The binder, a nanobody, covered a surface of a Mur ligase C-terminal domain-containing protein from Pseudomonadota formed by a helix, a neighbouring strand and the adjoining loops. Exposed methionine and valine side chains lay there among polar and charged groups. All structures and binding effects below came from computation, not measurement.

Target sequence: MTFVNDSKATNVDAAARSLALFPRVRWIVGGQLKDDGISALQSSLDPVVKAYAIGAQAMEVVRDLKGVEVEVCSDMATAVRSAAKESEPGDTVLLAPAAASFDAYGSFEERGEDFVAEVRKATR

Starting binder sequence: QVQLQESGGGLVQAGGSLRLSCAASGSISSLDIVGWYRQAPGKQRELVAVIQPGKTDYADSVKGRFTISRDNAKNTVYLQMDSLRPEDTAVYYCNALNLNWEPSLYWGQGTQVTVSS

Predicted structure:
Amino acid sequence: MTFVNDSKATNVDAAARSLALFPRVRWIVGGQLKDDGISALQSSLDPVVKAYAIGAQAMEVVRDLKGVEVEVCSDMATAVRSAAKESEPGDTVLLAPAAASFDAYGSFEERGEDFVAEVRKATR
Amino acid sequence: QVQLQESGGGLVQAGGSLRLSCAASGSISSLDIVGWYRQAPGKQRELVAVIQPGKTDYADSVKGRFTISRDNAKNTVYLQMDSLRPEDTAVYYCNALNLNWEPSLYWGQGTQVTVSS
């Protein structure tokens, strides 16, 4: 399995481009969503095996995504642990949040660093 | 149309316990996913516990002290808070989603939990 940190994908367009790069994605998504939410990503879900929703608006992610399993995760640690545990060969665990990070982090770089730290814990 | 009501907050000494309730009113009799959030003064709202089909999860800061549970007959979700600490002081909110019905609803009122040292 592969882990990809695209924490700088702070909007739906950036997340859509990131999702399109991989054939099988376990998608970590969420944070401070734009007013329109993430419904625009509905057409980008073909590679998504499962979504792991984080952040203050994780419930809105469940609301906005149809036809894909979404797990609500209390934090990045839970999202990474669940995604790593459930991964199969060929899966990509992708952090592409489609959201600003300020609900839980000082920057998108800090969010990305948290993802990397949790990946190291889950894969040791 | 579904409305959520939090209850059970109050003032408690450190080490004490409280049980919060999140009850749905209106035409919907079940809750599929319920999250308990809290917001302390000057901080962002954080998810502390969630109950969803086949899973429960807790923030690390409350794991082992808080227990989320549901009574499906009453369409009510509880947050049992034990071994409370002053840092647990916050307004606690529930948010819920019925997977077969309308989008999740936020009530915005919350219930105050104050833990004195």

Numbering runs sequentially along each chain rather than by an antibody scheme, and residues belong to the binder unless assigned to the target. Initially, I33 in CDR1 and N95 and L97 in CDR3 lay against the target helix bearing M59, V62 and R63. CDR2 ran along target residues E71 to S74, and framework residues Y37, Q44 and L47 also made contact. Each design was compared with the baseline, the best sequence up to that point.

With I33R/S104R, the predicted hold on the target was essentially unchanged. R33 still rested against target M59 and V62, but exchanged the isoleucine's contact with target V72 for a hydrogen bond to the target V70 backbone, possibly an even trade. Position 104 in CDR3 made no lasting contact either way. The starting sequence remained the baseline.

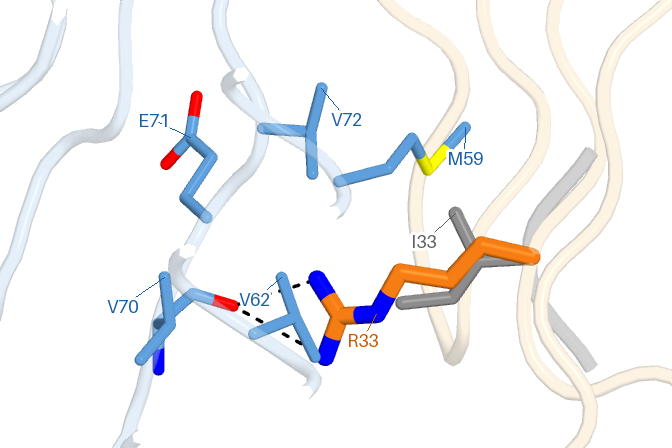
I33R beside target M59, V62 and V70 to V72, with the old side chain gray, the new one orange and the target blue. These views use one predicted model apiece and draw its polar contacts as dashes; some don't hold up in repeat predictions, and the text doesn't count them.

Edited by D57S/L105I, the binder was predicted to bind more strongly. In CDR2, S57 hydrogen-bonded to target S74, as the aspartate had, but no longer reached target T78. In CDR3, L105 had lacked a stable contact, whereas I105 settled against target M59, E60 and R63. Added nonpolar burial plausibly helped, although the two effects were not separated. This design became the baseline.

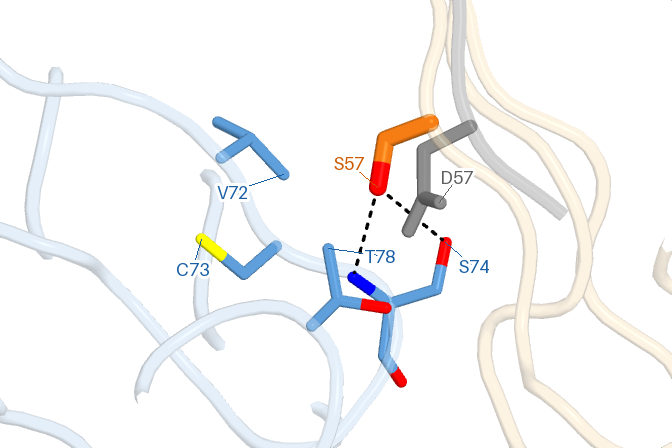
D57S with target V72, C73, S74 and T78.

For N95F/P103A, binding was expected to be far weaker than the baseline's. N95 had touched target M59, and P103 in CDR3 had touched target R63. The variant could not be placed reliably, so crowding by the phenyl ring and loss of proline rigidity remained conjectures.

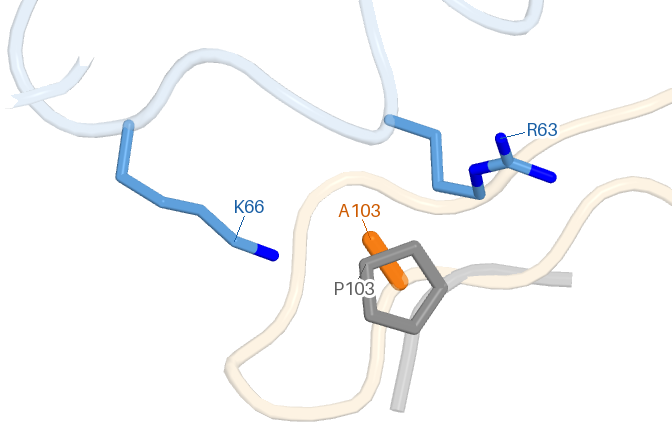
P103A with target R63 and K66.

V34I/S57T hindered predicted binding. Position 34 in CDR1 lost its marginal contact with target M59. T57 only grazed target V72, S74 and T78, without the serine's hydrogen bonds, and backbone bonds from Y58 and D60 to the target also disappeared. The extra methyl group of threonine may have fitted poorly here.

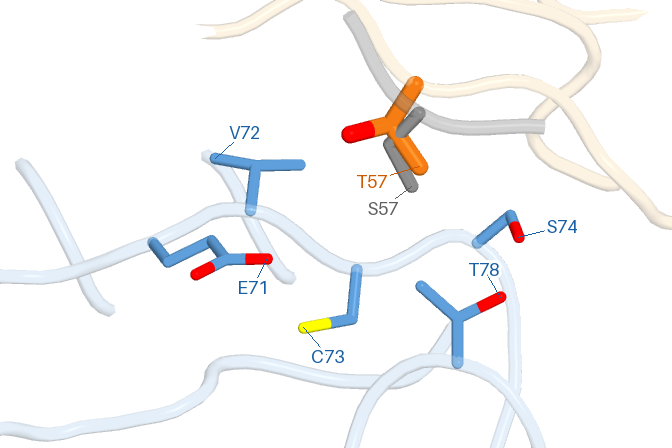
S57T with target E71 to S74 and T78.

With Q52R/S57T, the modelled hold loosened greatly. Q52 in CDR2 had lain against target E71 and V72 and hydrogen-bonded to the V72 backbone; the longer arginine bonded to the target V70 backbone instead. T57 again lacked the bonds to target S74. The loss exceeded that of the previous threonine design, suggesting a further cost from R52.

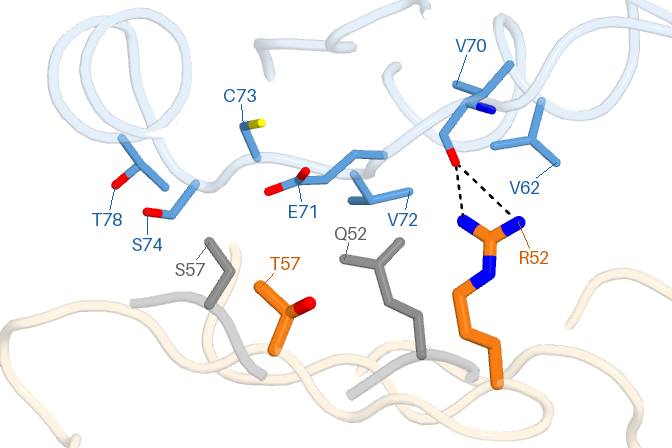
Q52R/S57T with target V62, V70 to S74 and T78.

Carrying N95L/I105N, the binder was predicted to bind much less strongly. L95 kept the contact with target M59, but N105 merely brushed target R63, giving up the isoleucine's cover of the helix. Backbone-mediated bonds from S57 and Y58 were also lost, suggesting that the disturbance spread to CDR2.

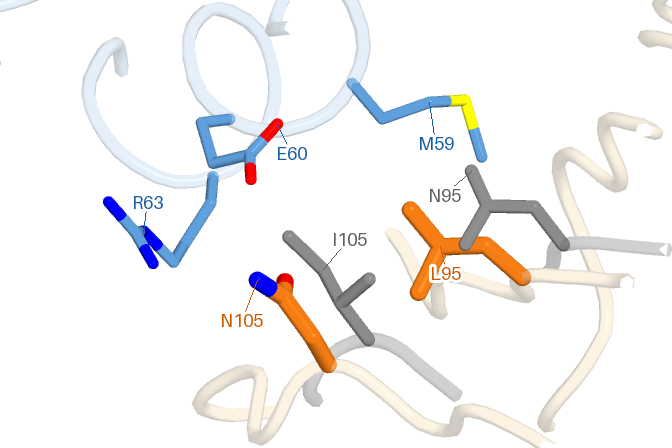
N95L/I105N with target M59, E60 and R63.

For I33V/N95L, expected binding fell far below the baseline's. The shorter V33 retained target M59 but lost V62 and V72, while L95 stayed on target M59. New bonds from Y37 and R45 to the target evidently did not compensate. Both L95 designs lost the same CDR2 bonds, hinting that leucine altered how the binder sat.

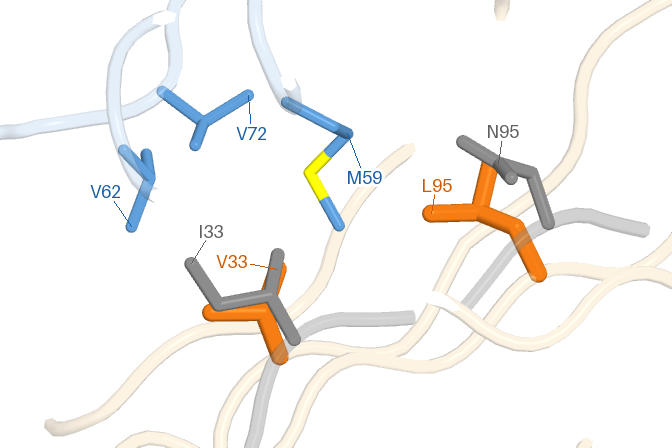
I33V/N95L with target M59, V62 and V72.

Q52E/N95W severely hindered computed binding, and no dependable binding geometry emerged. Glutamate lacks the amide donor with which Q52 could bond to the target V72 backbone, and would bring negative charge near target E71. Tryptophan may have been too bulky beside target M59. Neither explanation could be checked against contacts.

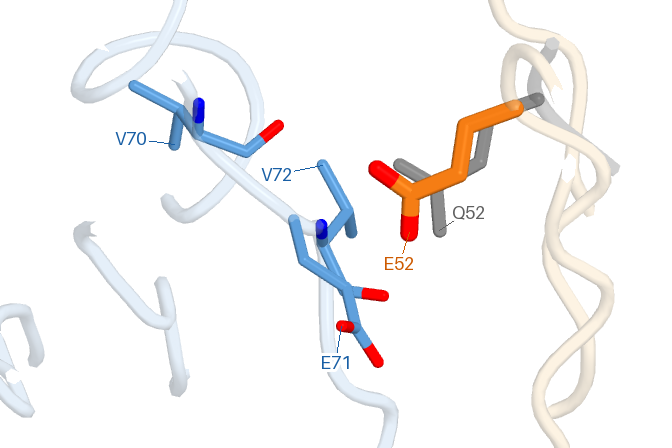
Q52E, laid onto the baseline pose, with target V70, E71 and V72.

With Q52W/S57M, the predicted hold became much looser. W52 still touched target V72, and M57 lay against target V72 and S74, but the hydrogen bonds of both positions were gone. Contacts from I33, Y37 and L47 were lost too. Nonpolar bulk appeared a poor replacement for polar pairing along this strand.

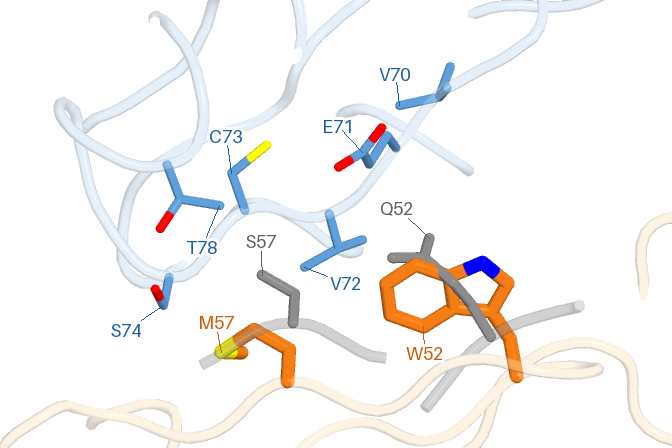
Q52W/S57M with target V70 to S74 and T78.

Edited by K55P/L97E, the binder was expected to bind far less strongly. P55 in CDR2 still touched target E71 but lacked the lysine's salt bridges to target E71 and E86. E97, replacing a leucine on target V62, contacted target M59, V62 and R63 and formed a salt bridge with target K66. The binder shifted, perhaps to accommodate a charge on a nonpolar patch or a proline-constrained loop.

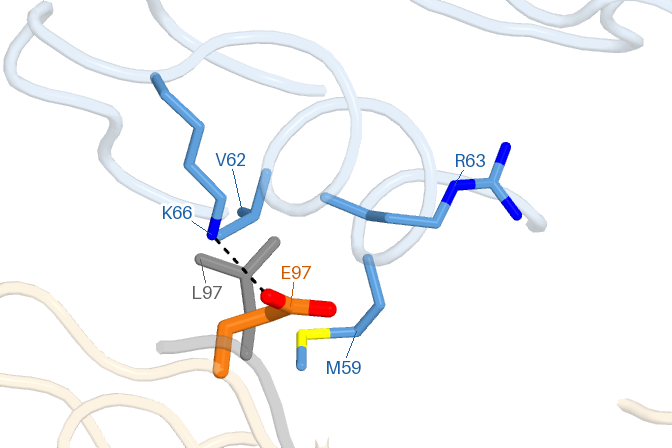
L97E, with the old binder laid onto the new pose, beside target M59, V62, R63 and K66.

For Y58G/I105F, predicted binding was about on par with the baseline's. F105 covered target M59 and E60, though not R63. G58 in CDR2 lost the backbone bond to target T78, and S57 lost its bonds to target S74. The contacts did not explain why these losses were tolerated, but suggested that those bonds were not indispensable. Neither substitution was kept.

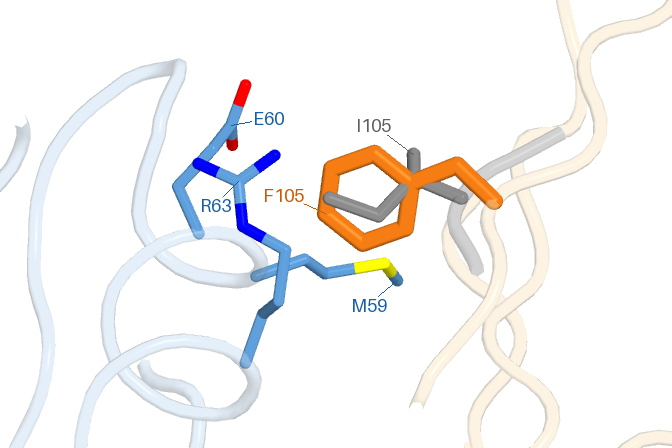
I105F with target M59, E60 and R63.

G54R/S57N helped predicted binding. G54 in CDR2 had made no persistent contact, whereas R54 formed a salt bridge with target E69. N57 exchanged the serine's bonds to target S74 for bonds to target E71 and the V72 backbone, and touched target T78. The backbones of Y58 and A59 now bonded to target S74. Charge pairing and the longer reach of the amide could both have contributed, and this design became the baseline.

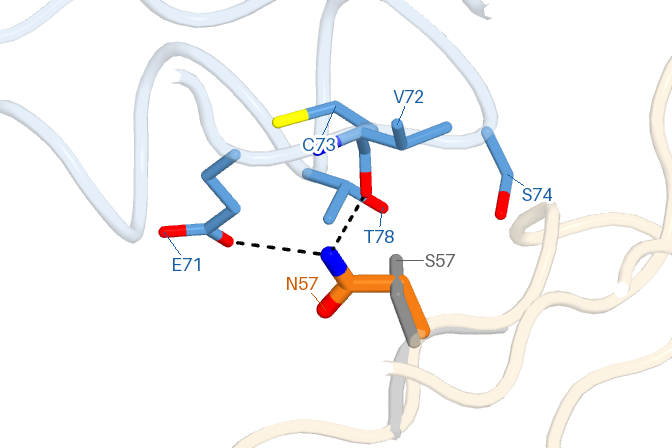
S57N with target E71 to S74 and T78.

With V34Y/N57M, the computed hold loosened sharply. Y34, like the valine, scarcely reached target M59. M57 kept the contact with target T78 but could not reproduce the asparagine's hydrogen bonds. Both M57 designs thus fared badly, consistent with a preference for a polar side chain.

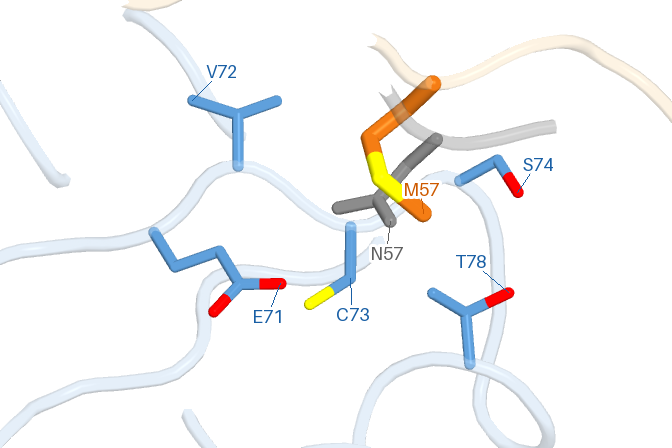
N57M with target E71 to S74 and T78.

Given P103V/I105D, the binder was predicted to bind much less strongly. V103 preserved the proline's contact with target R63. D105 gained a salt bridge to that arginine but left target M59 and E60. As with N105, a small polar group seemed unable to replace nonpolar cover of the helix.

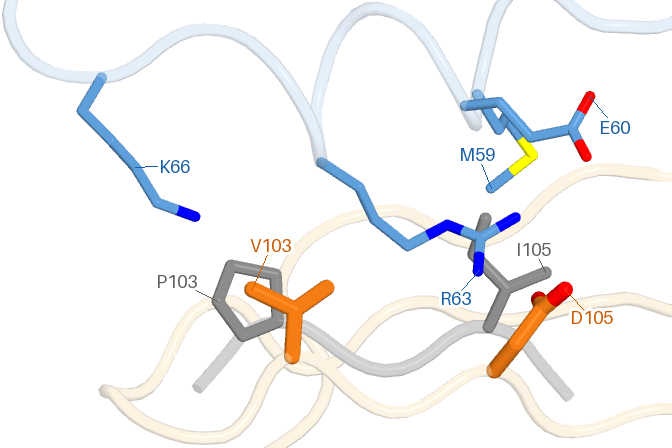
P103V/I105D with target M59, E60, R63 and K66.

For G35A/K55G, binding was expected to be stronger than the baseline's. Position 35 in CDR1 remained only marginally in touch with target M59. G55 gave up the lysine's salt bridge to target E71 and hydrogen bond to target S82, but R54 now paired with target E69, E71 and E86, and Y37 gained a bond to the target G55 backbone. Removing the lysine may have freed the acidic patch for the arginine, although a contribution from A35 was not excluded. Both substitutions were retained.

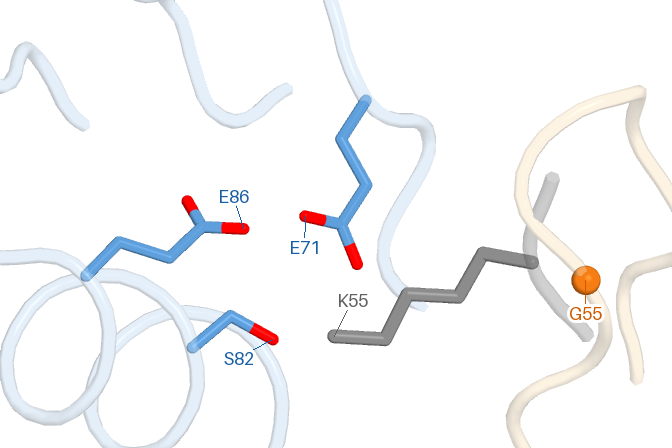
K55G with target E71, S82 and E86.

The best design overall was G35A/G54R/K55G/D57N/L105I, which had a confidently modelled interface and was predicted to bind far more strongly than the starting nanobody.

Final binder sequence: QVQLQESGGGLVQAGGSLRLSCAASGSISSLDIVAWYRQAPGKQRELVAVIQPRGTNYADSVKGRFTISRDNAKNTVYLQMDSLRPEDTAVYYCNALNLNWEPSIYWGQGTQVTVSS

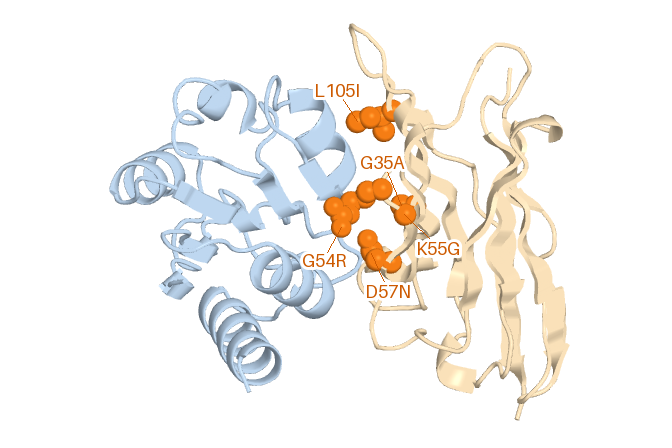
The final complex, with the target pale blue, the binder pale orange and side chains that differ from the start as orange spheres.

On the target helix, the predictions favored nonpolar cover of M59 and V62 by I33 and L97, with isoleucine, or possibly phenylalanine, at binder position 105. Arginine appeared tolerable at position 33. Along target V72 to S74, they favored hydrogen-bonding side chains: glutamine at binder position 52, and asparagine or serine at 57. The acidic target residues E69, E71 and E86 were best matched by R54 with glycine beside it, while Y37, Q44 and L47 supplied framework contacts.

The predictions disfavored designs with larger hydrophobic residues in place of N95, replacements of Q52 or P103, threonine or methionine at 57, or asparagine or aspartate at 105. New salt bridges from positions 97 and 105 to the target helix did not rescue the designs that carried them. Because substitutions were always made in pairs, these preferences remained inferences, firmest where a pattern recurred with different partners.